The starting design is a nanobody (VHH) directed at a PIN domain-containing protein from Pseudomonadota. Nothing here is measured in a laboratory: the structures are computed, and so is the effect of every replacement.

Target sequence: MKAVDTNVLARFFVNDPDDPEAGKQRPAAIQAMAGRAFVSLTVALEFEWVLRGFYELSSADVIRVLRALAGMPNVHLEGRDEMLTALEACESHKLDFADALHVARSGRCTGFVTFDKALARRAAKAALAVPVKLA

Starting design: QVQLQESGGGLVQPGGSLRLSCAASGDILKFLMMGWYRQSPGKQRELVATIIGKDRRIHVYSVKGRFTISRENAKNAWYLQMNSLKPEDTGVYYCHALDSSLRNSWGQGTQVTVSS

Folding the sequences together gives this model.
């Protein structure tokens, strides 16, 4: 099993005709994803930003790609259940993915403290791992 | 549980074309991925093409420029058009679906042989 970085995921999932370097790298990315691939949690978090912030995919398509990554037969995604919980919160309650993931990973704690009023309000409805409290 | 059935495989000369079809027993609008994998002799099963979303930038292809994936929602089917076939394209082609519950479904496979 080989770990893959964010750019391998980007070259695998995104066909960018305006980036010749990406086109040259794509065959190698396809090969890396053909075997058993490990995706760490921090790589998956960075990949979400690449899809949303760099490629400017719609929120719906970002969620679909990340769910596909979690469900692909040869992919071992670190923290898969927490990722899926975060993705559901993004889809159903419009949470930021990074925020939802941080809260989803806090299950050992009694609460999650934030200055973000929108996060606290939306998370109250999302049934995440811990209560989210405004500081 | 969704059942998938491939058709359209066969023997073809180099430079020839084939069109593979996958028929699904369920509503394909609910799928996250619908696509094709292949397994060549002595190799691991590999992704050939898949549809993930509406944005064409996330339609994944492993074969540069020779294969096209499409879907026909009314028939619960998707297709792989394979052009300019080469001997290295020889293998068993499986249709694949990933549903919204993250369950993977596979067809039984159809043989594609590219030989003179």
């Amino acid at each position: 099993m080989k770990a893959v970085d964010t750019n391998v995921l980007a070259r695998f999932f995104v066909n960018d005709p305006d980036d010749p370097e990406a086109g040259k790298q794509r065959p190698a990315a396809i090969q890396a994803m053909a075997g058993r691939a490990f995706v760490s949690l921090t790589v998956a978090l960075e990949f979400e930003w690449v899809l949303r912030g760099f490629y400017e995919l719609s929120s719906a398509d970002v969620i679909r790609v990340l769910r596909a990554l979690a469900g692909m037969p040869n992919v071992h995604l670190e923290g898969r259940d927490e990722m899926l919980t975060a993705l559901e919160a993004c889809e159903s309650h419009k949470l930021d993915f990074a925020d939802a993931l941080h809260v989803a990973r806090s299950g050992r704690c009694t609460g999650f403290v934030t200055f973000d009023k929108a996060l606290a309000r939306r998370a109250a409805k999302a049934a995440l791992a811990v209560p989210v409290k405004l500081a | 549980q969704v059942q998938l059935q491939e058709s359209g495989g066969g023997l073809v000369q180099p430079g020839g074309s084939l069109r593979l079809s996958c028929a699904a027993s369920g509503d394909i609008l609910k799928f996250l991925m619908m696509g094709w994998y292949r397994q060549s002799p002595g190799k691991q099963r590999e992704l050939v093409a898949t549809i993930i979303g509406k944005d064409r930038r996330i339609h994944v292809y492993s074969v540069k420029g020779r294969f096209t994936i499409s879907r026909e929602n009314a028939k619960n089917a998707w297709y792989l058009q394979m052009n300019s076939l080469k001997p290295e394209d020889t293998g068993v082609y499986y249709c694949h679906a990933l549903d919204s519950s993250l369950r993977n479904s596979w067809g039984q496979g159809t043989q594609v042989t590219v030989s003179s």

Residues are numbered sequentially along each chain, without an antibody numbering scheme. The binder sits across a largely helical surface. In CDR1, L32 rests against target R64 and R67, and M33 against target A68 and M72. CDR2 reaches target F13, L57, D61, R64 and V65, while CDR3 covers the region around target G71. The framework also takes part, with L47 and V60 on target F12 and W106 on target P73.

## Step 1: positions 53 and 57

Replacing G with D at position 53 and R with Q at position 57 makes predicted binding no different. The binder's R57 hydrogen-bonds to the backbone of target N15 and Y55, whereas Q57 has no lasting contact, and position 53 only grazes target R64 either way. Those hydrogen bonds seem dispensable, and the starting design remains the running best.

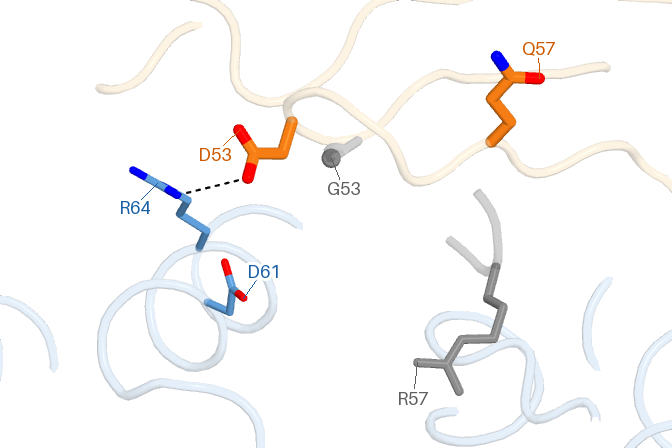
G53D and R57Q near target D61 and R64, with old side chains gray, new ones orange and target residues blue. Dashes in these pictures mark polar contacts in a single prediction; the text counts only contacts that most of the models share.

## Step 2: position 58

Were the binder to take on I to S at position 58, the predicted result would be a loss of binding. I58 lies against target D61 and V65, but the small, polar serine keeps no contact. The lost packing is a plausible cause, and isoleucine stays.

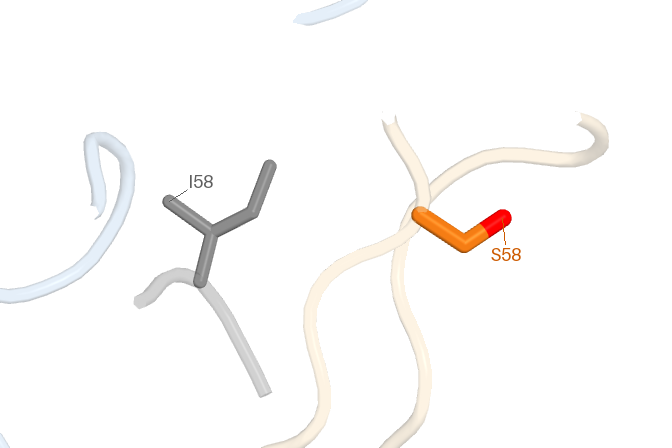
I58S, with no target residue near enough to draw.

## Step 3: position 58

With I to M at position 58, modelled binding comes out about equal to the running best. Methionine trades target D61 and V65 for target V14 and L57, suggesting that another sizeable nonpolar side chain can serve here. It is not carried forward.

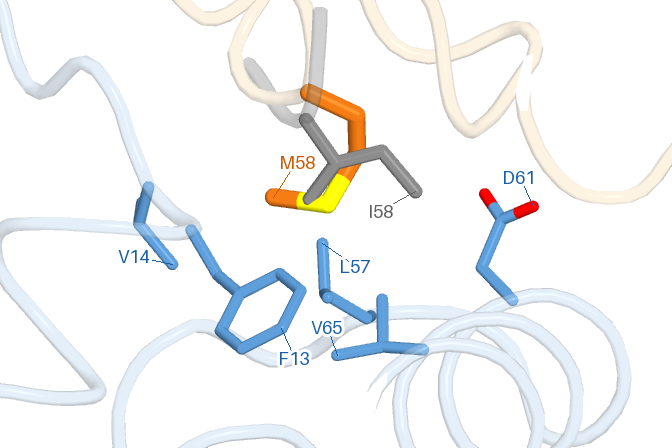
I58M among target F13, V14, L57, D61 and V65.

## Step 4: position 104

Predicted affinity following N to W at position 104 turns out far lower. Tryptophan retains asparagine's hydrogen bond to the backbone of target G71 and adds packing on target M72 and P73. These contacts do not explain the fall, though the large ring may be awkward to accommodate. Asparagine stays.

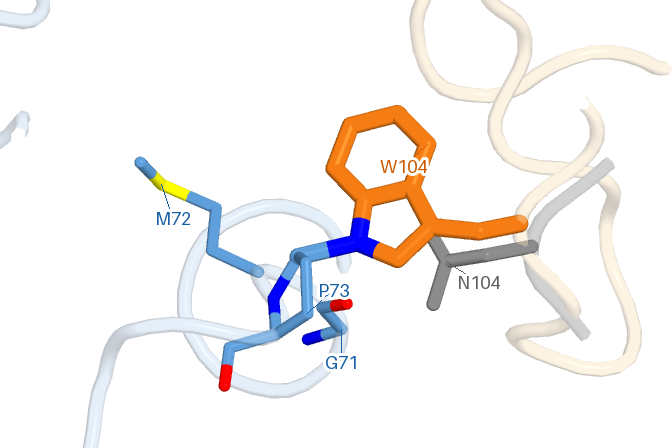
N104W beside target G71, M72 and P73.

## Step 5: positions 32 and 98

With L to F at position 32 and L to T at position 98 applied, binding is expected to be greatly reduced. F32 adds packing on target A68 but loses leucine's backbone hydrogen bond to target R64. T98 only brushes target G71, where leucine covered both G71 and A68, and the binder's N104 loses its hydrogen bond. Either replacement could be responsible, and both are dropped.

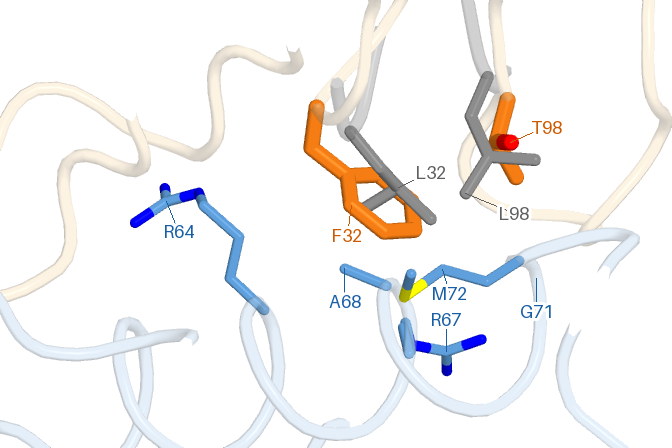
L32F and L98T with target R64, R67, A68, G71 and M72.

## Step 6: position 57

R to F at position 57 makes computed binding no different. The hydrogen bonds to target N15 and Y55 disappear, and the ring takes over target D61 and V65 from the binder's I58, which moves to target F13. Position 57 appears tolerant, and arginine is retained.

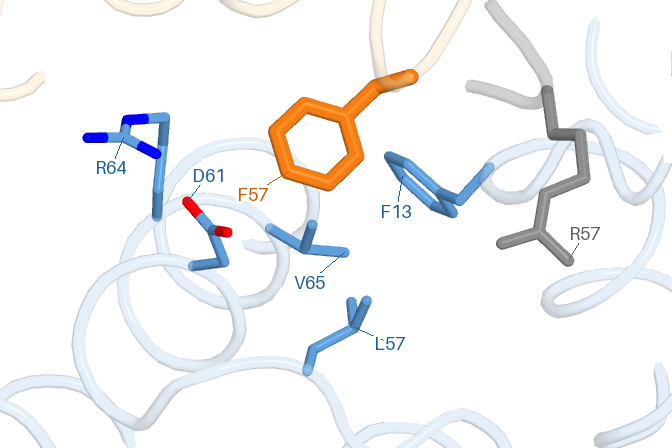
R57F near target F13, L57, D61, R64 and V65.

## Step 7: position 96

Were the binder to take on H to F at position 96, no change in binding would be expected. Phenylalanine settles on target P73, which histidine only skims, and the binder's Y61 gains a hold on target F13. However, binder M33 and L98 leave target A68, and binder N104 loses its bond to target G71. Gains and losses may cancel, and histidine stays.

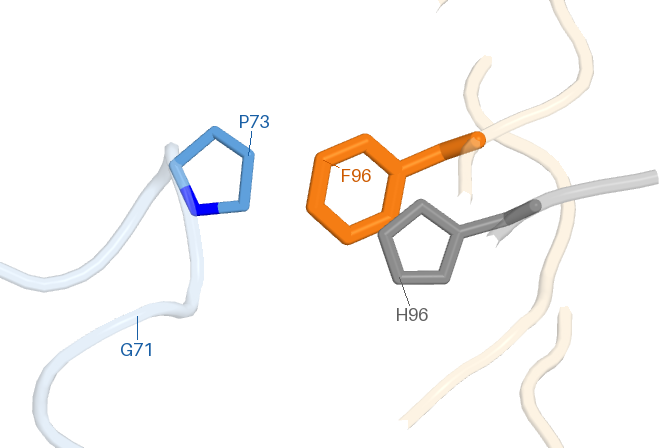
H96F beside target G71 and P73.

## Step 8: position 54

With K to E at position 54, predicted binding comes out level with the running best. Lysine scarcely reaches target D61 and glutamate makes no lasting contact, so neither charge seems to contribute much. The replacement is set aside.

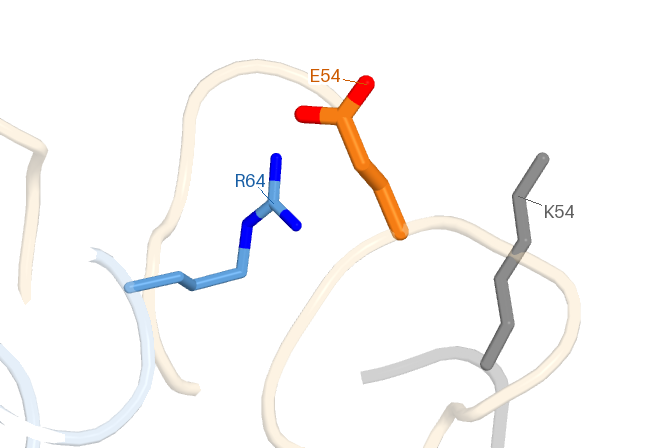
K54E near target R64.

## Step 9: position 98

Modelled affinity following L to E at position 98 turns out far lower. Glutamate still meets target G71 but leaves target A68. Since the A68 contact also vanishes harmlessly in steps 1 and 7, the likelier problem is a charge placed against a small nonpolar patch. Leucine stays.

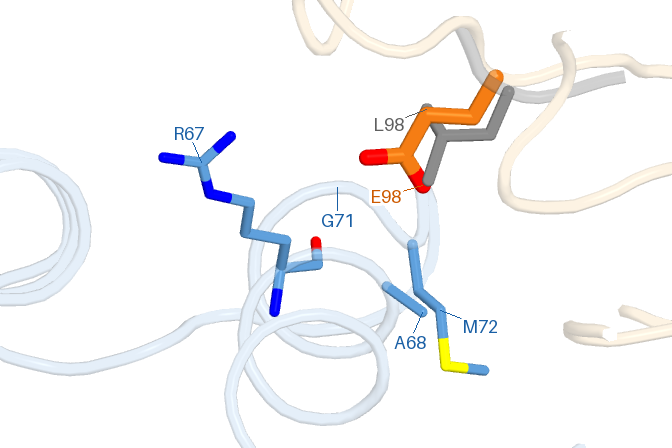
L98E with target R67, A68, G71 and M72.

## Step 10: positions 57 and 58

With R to T at position 57 and I to N at position 58 applied, predicted binding is maintained. The binder shifts, and both positions give up their old partners. The T57 backbone hydrogen-bonds to target R26, while N58 bonds to target R26 and the F12 backbone and lies against target F12 and I30. The new pose may compensate for the lost isoleucine packing, but the running best is unchanged.

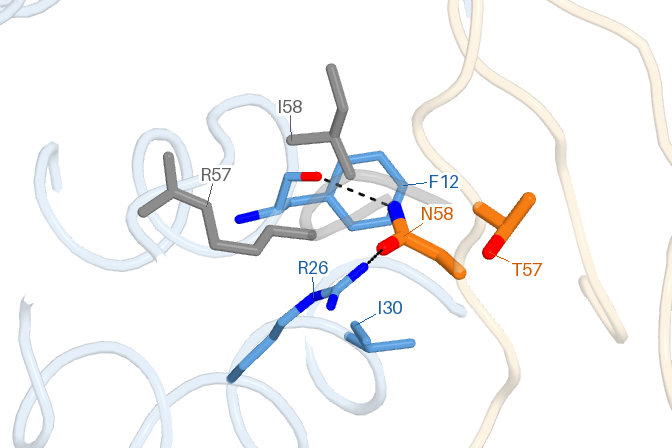
R57T and I58N with target F12, R26 and I30.

## Step 11: position 54

K to Y at position 54 makes predicted binding stronger. Where lysine hardly met the target, tyrosine packs against target L57, R64 and V65 and hydrogen-bonds to the backbone of target F13. A ring with a polar tip probably suits this site because it can cover nonpolar surface while satisfying a backbone group. The binder's R57 loses its hydrogen bonds, but its G53 gains one to target R64. This design becomes the running best.

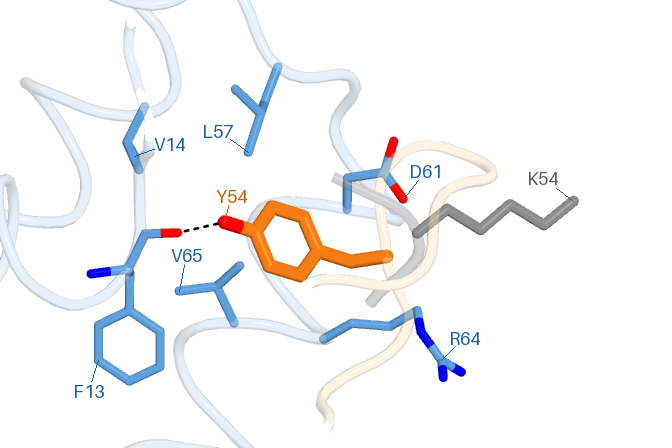
K54Y among target F13, V14, L57, D61, R64 and V65.

## Step 12: position 56

Were the binder to take on R to L at position 56, a loss of binding would be expected. Both side chains only graze target D61. Arginine may offer a favorable charge near that aspartate, and the binder's L32 and Y54 also stop packing on target R64, so the effect could be indirect. Arginine stays.

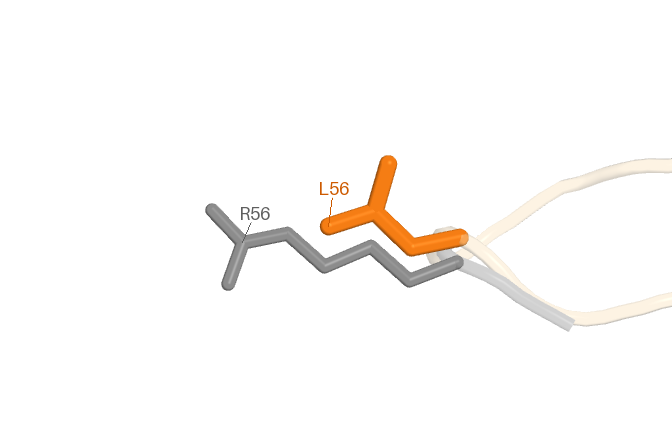
R56L, with no target residue within drawing range.

## Step 13: positions 102 and 103

With L to Q at position 102 and R to D at position 103, computed binding comes out about equal to the running best. Glutamine keeps leucine's contact with target L84 and exchanges packing on target R67 for hydrogen bonds to target R80 and the backbone of target R67 and G71. Position 103 stays clear of the target. The added bonds bring the pair no net gain, and it is not adopted.

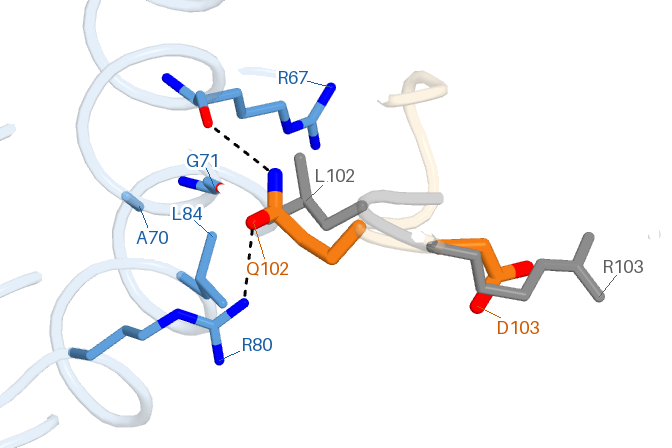
L102Q and R103D with target R67, A70, G71, R80 and L84.

## Step 14: position 53

Predicted affinity following G to V at position 53 turns out unchanged. Both residues hydrogen-bond to target R64 through their backbone, which may explain why the side chain matters little. Glycine is retained.

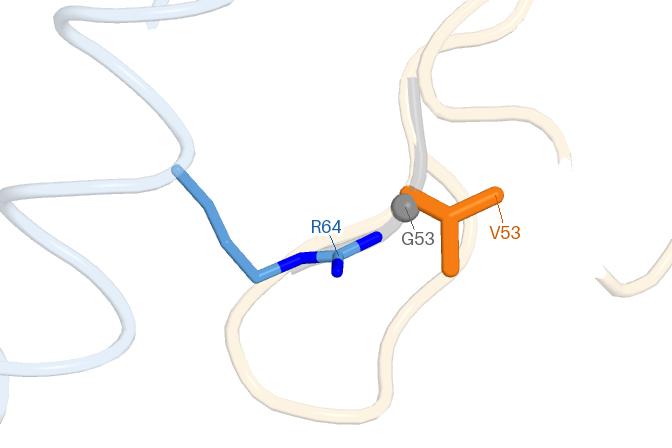
G53V beside target R64.

## Step 15: positions 52 and 102

With I to L at position 52 and L to Q at position 102 applied, binding is predicted to be enhanced. L52 keeps isoleucine's contact with target F13 and also reaches target A68, perhaps because its branching fits this nonpolar surface better. Q102 forms the same hydrogen bonds as in step 13. Neither replacement is tested alone, so the credit belongs to the pair, which joins Y54 in the new running best.

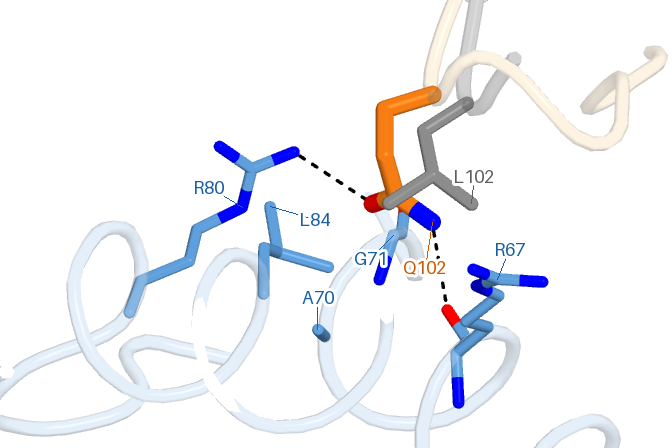
L102Q with target R67, A70, G71, R80 and L84.

## Step 16: positions 29 and 58

L to S at position 29 together with I to N at position 58 makes modelled binding weaker. Neither position holds the target before or after. Elsewhere, binder L52 leaves target A68, binder Y54 leaves target L57, and binder G53 loses its bond to target R64, suggesting an unsettled CDR2. Both replacements are dropped.

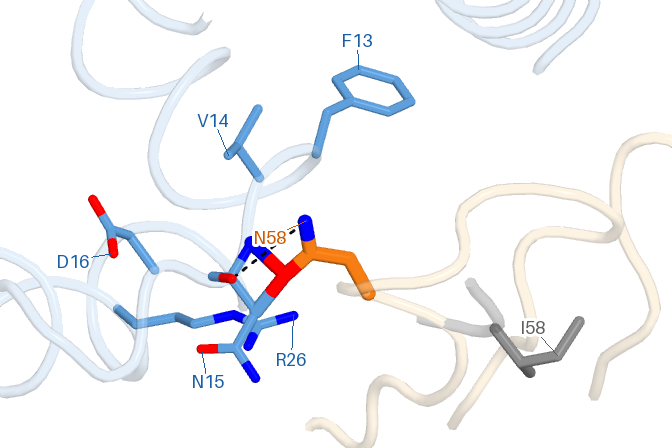
I58N near target F13, V14, N15, D16 and R26.

## Step 17: position 54

Were the binder to take on Y to K at position 54, the predicted result would be a loss of binding. Lysine replaces neither tyrosine's hydrogen bond to target F13 nor its packing on target L57, D61 and V65. The binder's R57 recovers its original bonds, apparently without compensating. This reversal agrees with step 11, and tyrosine stays.

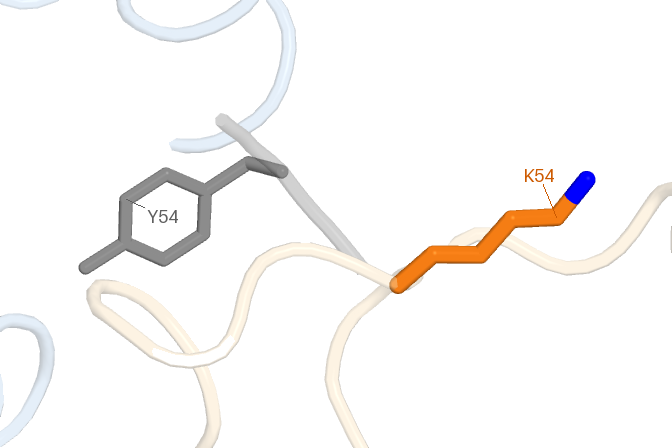
Y54K, with no target residue close enough to show.

## Step 18: position 58

With I to N at position 58, predicted binding comes out weaker than for the running best. Neither residue has a lasting target contact, yet binder L52 again leaves target A68, and binder Y54 leaves target L57 and D61. This replacement could alone account for step 16. Isoleucine probably supports the shape of CDR2 in this pose, whereas asparagine is tolerated in step 10 alongside T57 and a shifted pose. Isoleucine stays.

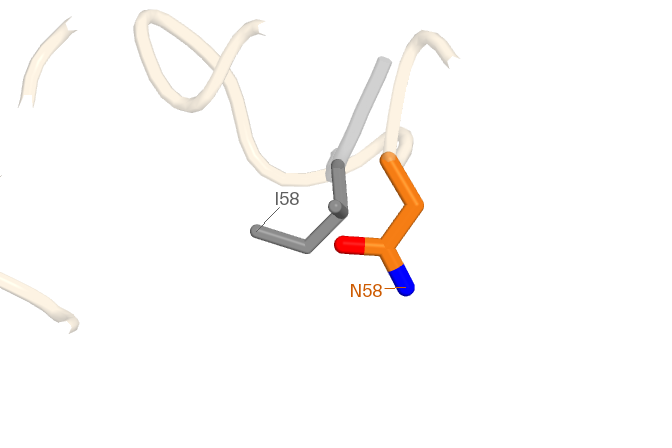
I58N, with no target residue near enough to appear.

## What the target wants

The best design overall is that of step 15, carrying L52, Y54 and Q102. Its predicted binding is far stronger than that of the starting design, and its interface is modelled with confidence.

Final design: QVQLQESGGGLVQPGGSLRLSCAASGDILKFLMMGWYRQSPGKQRELVATILGYDRRIHVYSVKGRFTISRENAKNAWYLQMNSLKPEDTGVYYCHALDSSQRNSWGQGTQVTVSS

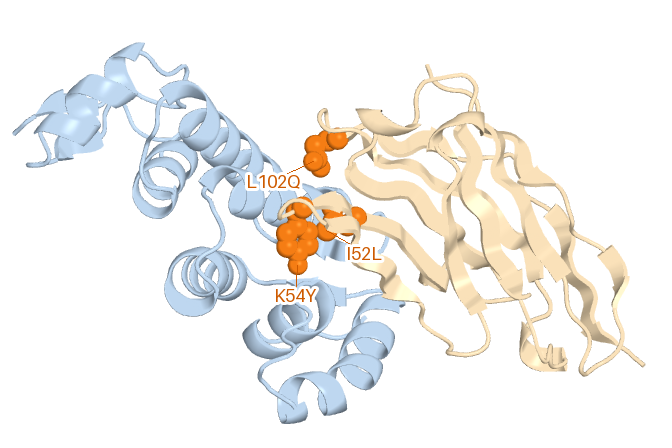
The final complex, with the target pale blue, the binder pale orange and side chains that differ from the start as orange spheres.

The predictions favor tyrosine at binder position 54, covering target L57 and V65 while bonding to the F13 backbone, and leucine at position 98, against target G71. They also favor the combination of leucine at position 52, spanning target F13 and A68, with glutamine at position 102, hydrogen-bonding beside target R80. Binder L32 and M33 cover the surface around target A68, while framework Y37, L47, Y61 and W106 extend the interface over target F12, A34, P73 and N74.

Away from direct contact, the predictions favor keeping R56 and a sizeable nonpolar residue at position 58, whereas positions 53 and 57 tolerate varied side chains. They argue against glutamate at 98, tryptophan at 104, F32 combined with T98, lysine in place of Y54, and serine or asparagine alone at 58. Added contacts do not by themselves ensure stronger predicted binding.